The target is phosphoribosylglycinamide formyltransferase 1 from Candidatus Pacearchaeota, an enzyme of purine biosynthesis. The sequence used here may cover just one domain.

Target sequence: MTLVILTSSSPKLIGQLNPSLIITNNPNPSKLDFPCIIIEDKNFNSRKEYDLSIKEKLDNINPDLIILADYNKIIKSPELLEKYKDKIINIHLSYLPNFPGYKAHEQAWKAKVKESGYTLHRINGHVDKGQILKQEKVDISDCKSPKEIKDKLSKSAWKGLKELIATL

Starting minibinder, 79 residues: SPYPKLTDDEIDRAIIRAVIVAEIIRAKWARGNTDTAAQIAELRELKGLLEANGAEVDLEITNERGDTLRLVIMDPPMQ

This is the structural model for those sequences.
């Protein structure tokens, strides 16, 4: 299986999926042993041009699956979406529709909830709106910071993602 | 430079070829197979080719059972 991870950060749990390639707009990714291509969005005149540069790399590797992990852009290119939407899974660190959008773990912390979750979903060019493939609720009552929430939800999400990929 | 000037499409193909070669090395090393000299030589040649064409390539390697690899390619700005 050719698996590509698209990220804006340096997710610590990437190694659990054994990706063939990481594509990032982070100019300083952490040192990982997986191949990494840095494509900085600031070098492009528009989101669509950036998405097309991503699509060119994807077309050449022809991945079976694409994971969005902590990716800070909404994919807007109709060309990319038409070809790859059914191969893209996004990781969102809440039980949707709760805490949509940016930094869901900080939203959960501010709301003082005892339970949150993760959602694995397809994309459609809108934040957090694609078909839900898998969700689980996660007890966060023992978390003492937003970071502890993110770490706990991430651990559950990556385990759930491995389980989902095994059924594909 | 002893490397030819590449078109944008040829650069993209060379980048992905480097990714594929790195994956072959990594897969072999994960199985304890260190017969990777040809792949390492190709990866070093691809690094030179890509850098002559505006990419920045950080390639680490290692082995003698310290394993590792690490390949990071900064895609060149469009001309």
């Amino acid at each position: 299986m050719t698996l590509v991870i698209l990220t804006s950060s340096s997710p610590k749990l990437i190694g659990q999926l054994n990706p063939s390639l990481i594509i990032t707009n982070n100019p300083n990714p952490s040192k990982l042993d997986f191949p990494c291509i840095i494509i900085e969005d600031k070098n492009f005149n528009s989101r669509k041009e950036y998405d097309l540069s991503i699509k060119e790399k994807l077309d050449n590797i022809n991945p079976d699956l694409i994971i969005l992990a902590d990716y800070n852009k909404i994919i807007k290119s109709p060309e990319l979406l038409e070809k790859y939407k059914d191969k893209i899974i996004n990781i969102h660190l809440s039980y949707l529709p709760n805490f949509p959008g940016y930094k869901a773990h900080e939203q959960a912390w501010k709301a003082k909830v005892k339970e949150s979750g993760y959602t694995l979903h397809r994309i459609n060019g809108h934040v957090d709106k694609g078909q839900i493939l898998k969700q689980e609720k996660v007890d966060i009552s023992d978390c003492k910071s937003p970071k502890e929430i993110k770490d706990k939800l991430s651990k559950s999400a990556w385990k759930g993602l491995k389980e989902l990929i095994a059924t594909l | 430079s002893p490397y030819p000037k590449l078109t944008d499409d040829e650069i993209d193909r060379a980048i992905i070829r480097a990714v594929i070669v790195a994956e072959i090395i990594r897969a072999k090393w994960a199985r304890g197979n260190t017969d990777t000299a040809a792949q390492i030589a190709e990866l070093r040649e691809l690094k030179g080719l890509l850098e002559a064409n505006g990419a920045e390539v950080d390639l680490e390697i290692t082995n003698e059972r310290g394993d590792t690899l690490r390949l990071v390619i900064m895609d060149p700005p469009m001309q």

The site centres on a target strand running from Cys36 to Ile39. Around it lie loops carrying Ser20, Lys31, Asp33, Pro35 and Phe44, and a helix presenting Glu56, Lys57, Asn60 and Ile61. The binder pairs its second strand with the target strand and lays its first helix across the neighbouring surface.

All structures and binding effects described here are computed, and none has been measured. Each candidate makes one or more swaps in the binder and is compared with the running best it is built on, initially the starting design.

## Candidate 1: L71F

With L71F, predicted binding is far weaker, and the starting design remains the running best. Leu71, in the binder's second strand, makes a backbone hydrogen bond with target Cys36. Phenylalanine could in principle make the same bond, but the variant cannot be placed reliably on the target, so there are no new contacts to explain the loss.

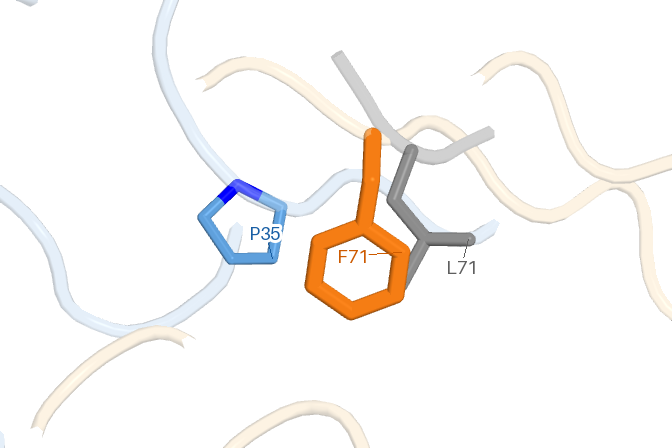
L71F beside target Pro35, with the old side chain in gray, the new one in orange and the target in blue. Only one of the repeated predictions is pictured each time, with dashes for its possible hydrogen bonds; some don't hold up in repeat predictions, and the text doesn't count them.

## Candidate 2: E23N

E23N ranks far better and becomes the running best. In the binder's first helix, Glu23 simply rests against target Ser20. Asn23 keeps that contact, hydrogen-bonds to the Ser20 backbone and also meets target Pro35. Elsewhere, binder Arg26 gains a hydrogen bond to the backbone of target Asp33, and binder Asp12 settles against target Lys57. The shorter, neutral amide probably suits this loop and lets the helix sit more snugly.

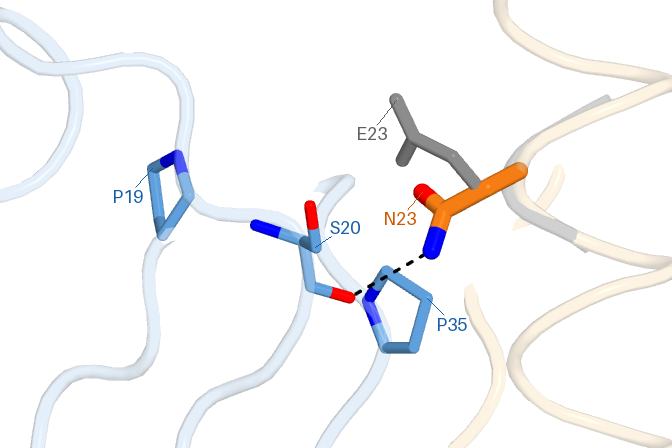
E23N with target Pro19, Ser20 and Pro35.

## Candidate 3: M78P

M78P is predicted to be beneficial and is carried forward. Position 78 lies in the loop at the binder's C-terminus, where both methionine and proline lean on target Phe44. Since the partner is unchanged, the gain may come from rigidity: proline restricts the backbone while still offering a nonpolar surface to the aromatic ring.

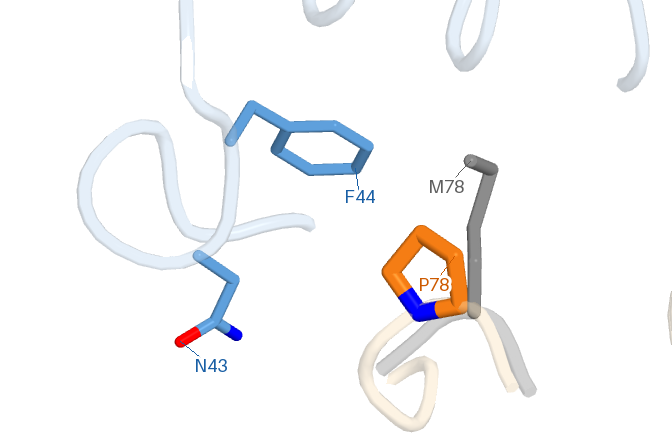
M78P near target Asn43 and Phe44.

## Candidate 4: V72M

V72M ranks about level with the running best and is not kept. Val72, in the binder's second strand, lies against target Cys36 and Ile38. Methionine retains both and extends to target Pro29 and Lys31. The extra reach may be offset by the cost of ordering a flexible side chain and giving up valine's preference for strands.

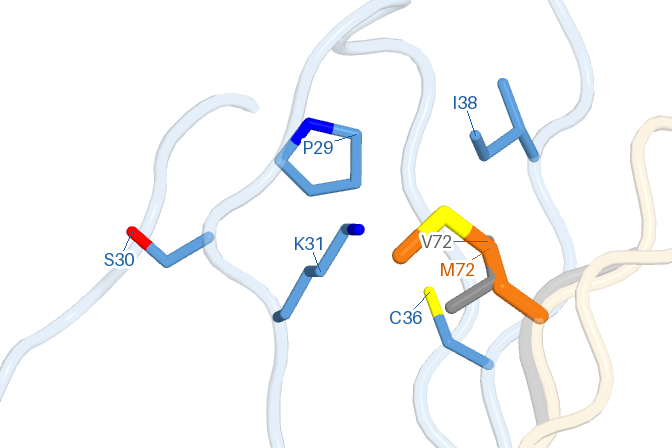
V72M among target Pro29, Ser30, Lys31, Cys36 and Ile38.

## Candidate 5: D75F

D75F underperforms in silico by a wide margin, so Asp75 stays. From the loop just past the binder's second strand, the aspartate makes a backbone hydrogen bond with target Ile38, contacts Ile39 and forms a salt bridge with Lys57. No dependable bound arrangement emerges for the phenylalanine variant. A bulky aromatic ring may fit poorly in the space that a small polar group occupies.

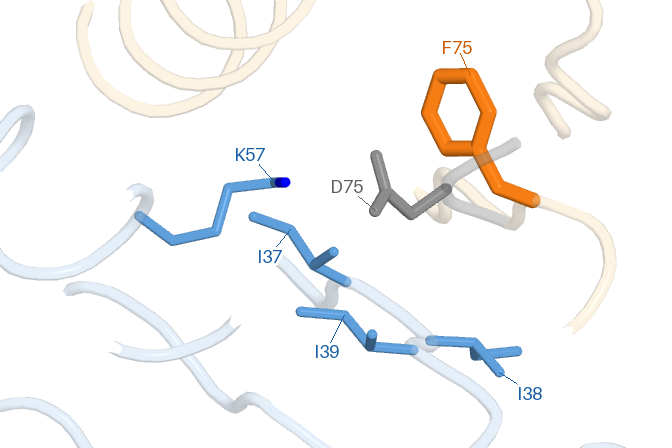
D75F laid onto the earlier design's pose, with target Ile37, Ile38, Ile39 and Lys57.

## Candidate 6: D9A/D12S

Predicted binding is stronger with D9A/D12S, which becomes the running best. Both aspartates sit in the binder's first helix, close to the negative charge of target Glu56, and Asp12 also forms a salt bridge with target Lys57. After the swaps, Ala9 only grazes Glu56, while Ser12 fits against Glu56 and Lys57 and hydrogen-bonds to the lysine.

Relief of charge repulsion plausibly outweighs the lost salt bridge, which is a reason to judge a charged residue by all its neighbours. Because the swaps come together, neither can take the credit alone.

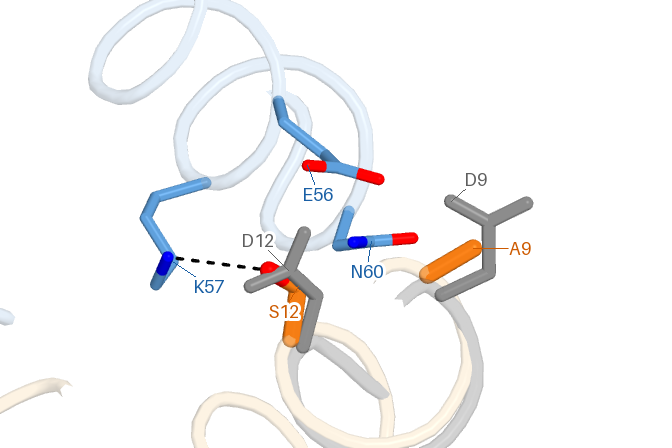
D9A/D12S with target Glu56, Lys57 and Asn60.

## Candidate 7: D8K

D8K is predicted to be neutral, leaving the running best unchanged. Asp8, early in the binder's first helix, has little contact with target Glu56, whereas lysine forms a salt bridge with it. Charge pairs at the rim of an interface often add little because water competes for both partners, and that may be the case here.

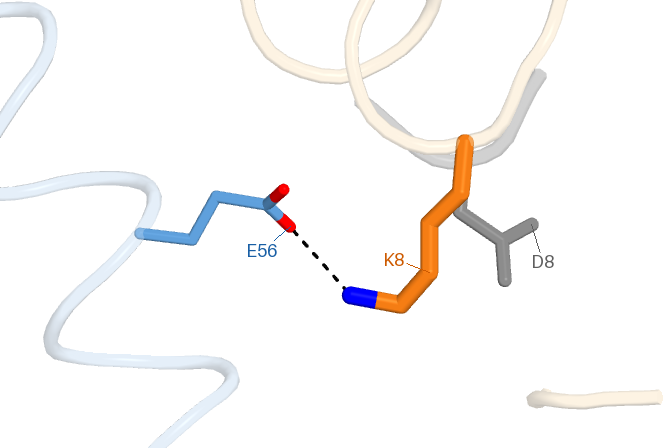
D8K and target Glu56.

## Candidate 8: N23S/L71F

N23S/L71F ranks worse and is set aside. In the binder's helix, Ser23 preserves the hydrogen bond to the backbone of target Ser20 but lacks asparagine's close fit against Ser20 and Pro35. In the binder's strand, Phe71 keeps the backbone bond to target Cys36 and adds contact with Pro35. The looser fit at position 23 could explain the decline, although L71F may also contribute, given its earlier result.

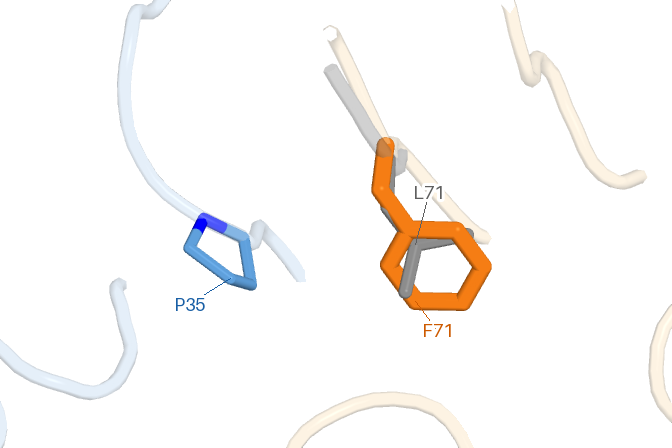
The L71F swap of this pair, beside target Pro35.

## Candidate 9: A9N

A9N leaves predicted binding essentially unchanged, and Ala9 is retained. Alanine at this helix position scarcely reaches target Glu56, while asparagine lies against it and donates a hydrogen bond. As at binder position 8, a new polar contact with this glutamate seems to be worth about as much as the interactions with water that it replaces.

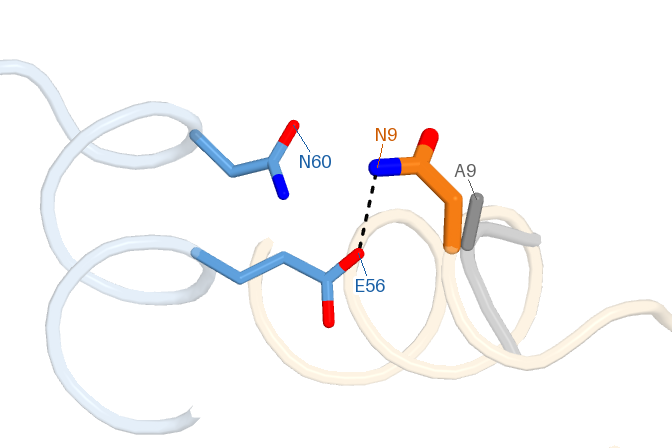
A9N with target Glu56 and Asn60.

## Candidate 10: S12K/R70Q

S12K/R70Q is expected to hurt greatly and is not carried forward. In the binder's helix, Lys12 forms a salt bridge with target Glu56 but gives up serine's contact and hydrogen bond with target Lys57. Binder Ile15 also loses touch with that lysine. In the loop before the binder's second strand, Gln70 still meets target Lys31 and avoids arginine's like-charge encounter with it, but the salt bridge to target Asp33 is gone.

New contacts from binder Arg26 to the backbone of target Pro19, and from binder Leu71 to target Pro35, do not compensate. The cause could lie around Lys57, at Asp33 or in both places.

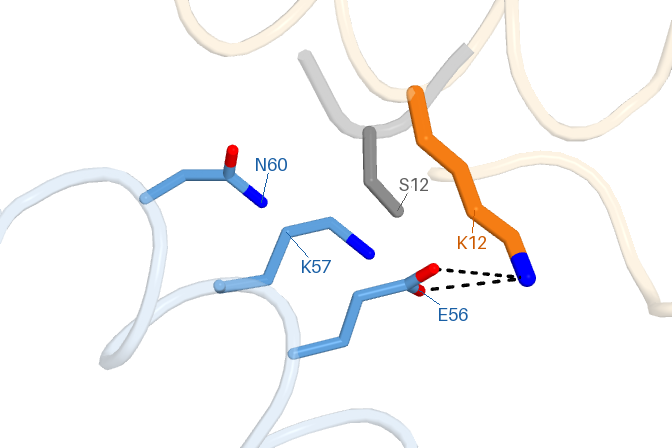
The S12K swap of this pair, with target Glu56, Lys57 and Asn60.

## Candidate 11: R70K/L71F

R70K/L71F performs about as well as the running best in silico, and neither swap is adopted. Binder Lys70 preserves arginine's contact with target Lys31 and its salt bridge with Asp33. Binder Phe71 again bonds to target Cys36 through the backbone and touches Pro35, while binder Asp58 gains a salt bridge to target Lys31.

Phenylalanine can therefore be accommodated at position 71 in this model. Its effect appears to depend on the rest of the binder, so a simple clash would not explain all its results.

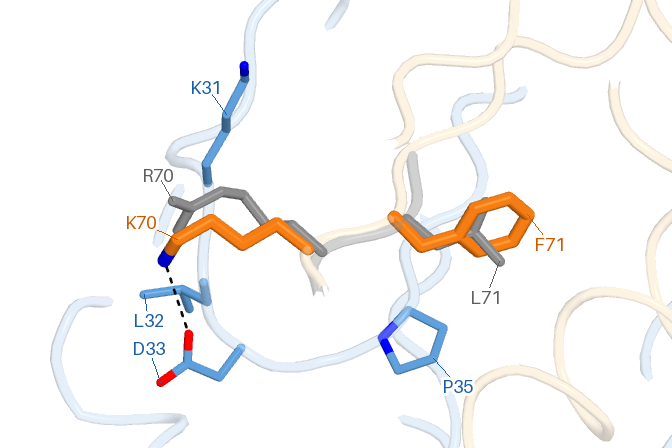
R70K/L71F with target Lys31, Leu32, Asp33 and Pro35.

## Candidate 12: R13H

R13H is expected neither to help nor to hurt, so Arg13 remains. From the binder's first helix, arginine only brushes target Asn60, and histidine makes fuller contact with it. That added contact with a polar side chain apparently contributes little.

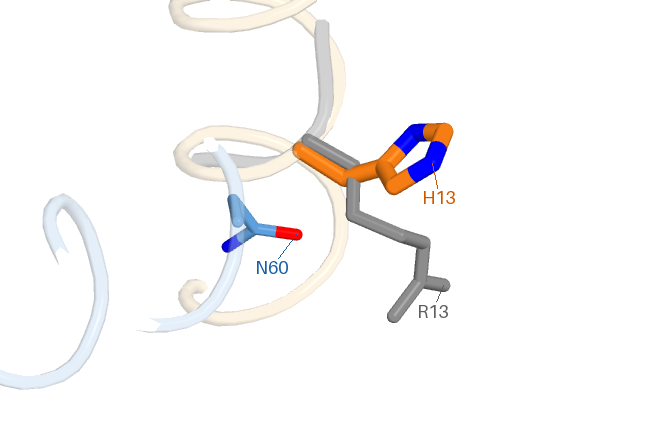
R13H beside target Asn60.

## Candidate 13: A9G

A9G ranks about the same, and the running best stands. Both alanine and glycine at this binder position make only marginal contact with target Glu56. Glycine usually destabilizes a helix, but the cost may be small this near its start. With alanine, asparagine and glycine all ranking alike, position 9 looks tolerant of small uncharged residues.

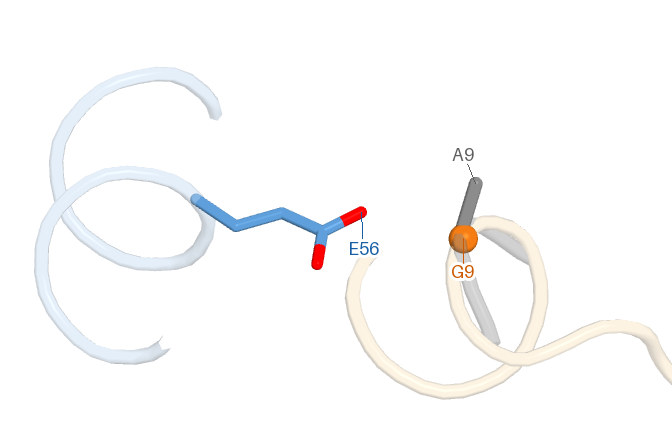
A9G and target Glu56.

## Candidate 14: I16N/N23D

I16N/N23D is predicted to be strongly deleterious, and both helix swaps are dropped. Binder Ile16 spans target Lys57, Asn60 and Ile61, whereas Asn16 keeps only Asn60. Binder Asp23 loses the hydrogen bond to the backbone of target Ser20 and hardly meets Ser20 or Pro35. Binder Ser12 also loses its close fit against target Lys57, and binder Arg26 trades its hydrogen bond to the target backbone at Asp33 for one at Pro19.

Either swap could be costly. One puts a polar group where a hydrophobic one fits, and the other replaces an amide with a carboxylate that cannot donate a hydrogen bond.

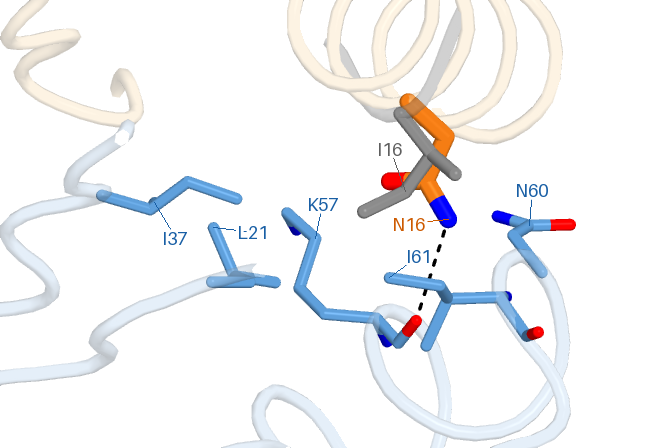
The I16N swap of this pair, with target Leu21, Ile37, Lys57, Asn60 and Ile61.

## Candidate 15: D75T

Predicted binding holds steady with D75T, and the running best keeps Asp75. Threonine in this binder loop maintains the backbone pairing with target Ile38 and adds a side-chain hydrogen bond to that residue's backbone. The contact with target Ile39 and the salt bridge with Lys57 disappear, as does binder Ile15's contact with Lys57. The salt bridge thus seems replaceable, suggesting that the D75F result reflects bulk or lost polarity more than lost charge.

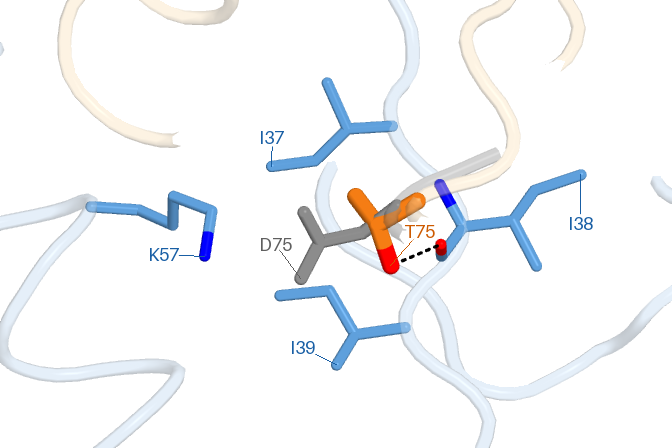
D75T with target Ile37, Ile38, Ile39 and Lys57.

## Candidate 16: I15L

I15L is predicted to be neutral and is not taken up. Ile15, in the binder's first helix, nestles against target Ile37 and Lys57, while leucine only skims them. Binder Arg70 also loses its close contact with target Lys31. The contacts do not explain why these losses leave the ranking intact.

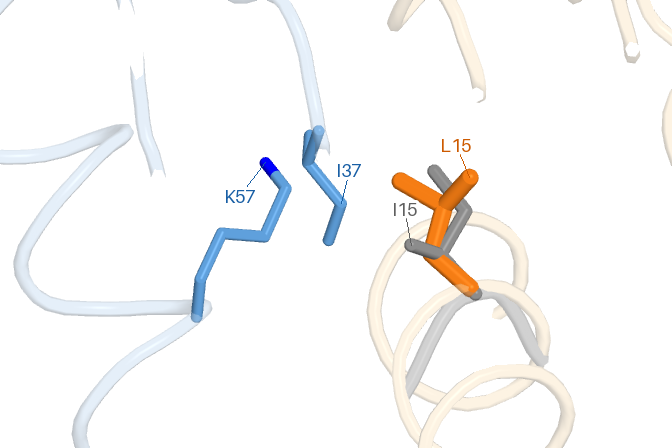
I15L with target Ile37 and Lys57.

## The resulting design

The overall best is candidate 6, which carries D9A/D12S/E23N/M78P. It ranks far better than the starting design, and its interface is predicted with confidence.

Final sequence: SPYPKLTDAEISRAIIRAVIVANIIRAKWARGNTDTAAQIAELRELKGLLEANGAEVDLEITNERGDTLRLVIMDPPPQ

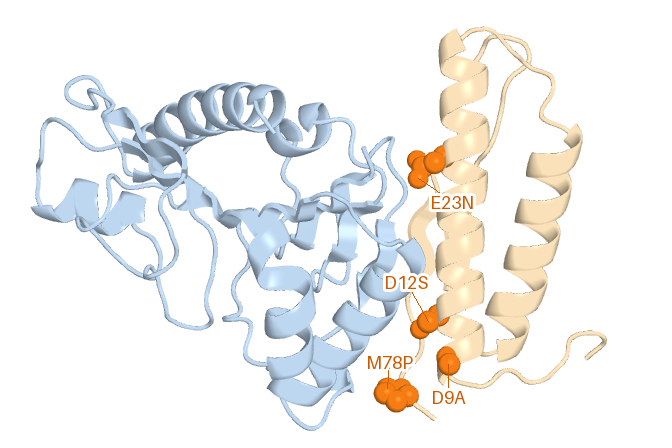
The whole final complex, with the target in pale blue, the binder in pale orange and the side chains changed by D9A/D12S/E23N/M78P as orange spheres.

Against this target, the predictions favor a binder that combines strand pairing with a closely fitted helix. Binder Leu71, Ile73 and Asp75 make backbone hydrogen bonds along target Cys36 and Ile38, with binder Val72 and Met74 adding nonpolar contact. On the binder's helix, Ile15, Ile16 and Val19 supply a hydrophobic face for target Leu21, Pro35, Ile37, Lys57 and Ile61, while binder Arg26 hydrogen-bonds to the target loops. Several of these residues are never swapped, so their roles rest on the modelled structure alone.

Around that core, the favored binder has asparagine at position 23, small uncharged residues at 9 and 12 facing target Glu56 and Lys57, and proline at 78 against target Phe44. Position 75 accepts a small polar residue, either aspartate or threonine. Arginine or lysine at 70 maintains the salt bridge to target Asp33.

The predictions argue against phenylalanine at binder position 75 and against keeping aspartates at both 9 and 12. Phenylalanine at 71 is a risk with no demonstrated benefit. Lysine at 12, asparagine at 16, serine or aspartate at 23 and glutamine at 70 are suspect, though each appears only in a paired swap. Extra contacts from positions 8, 9, 13 and 72 leave predicted binding about the same, so a new contact alone is not a reason to keep a swap.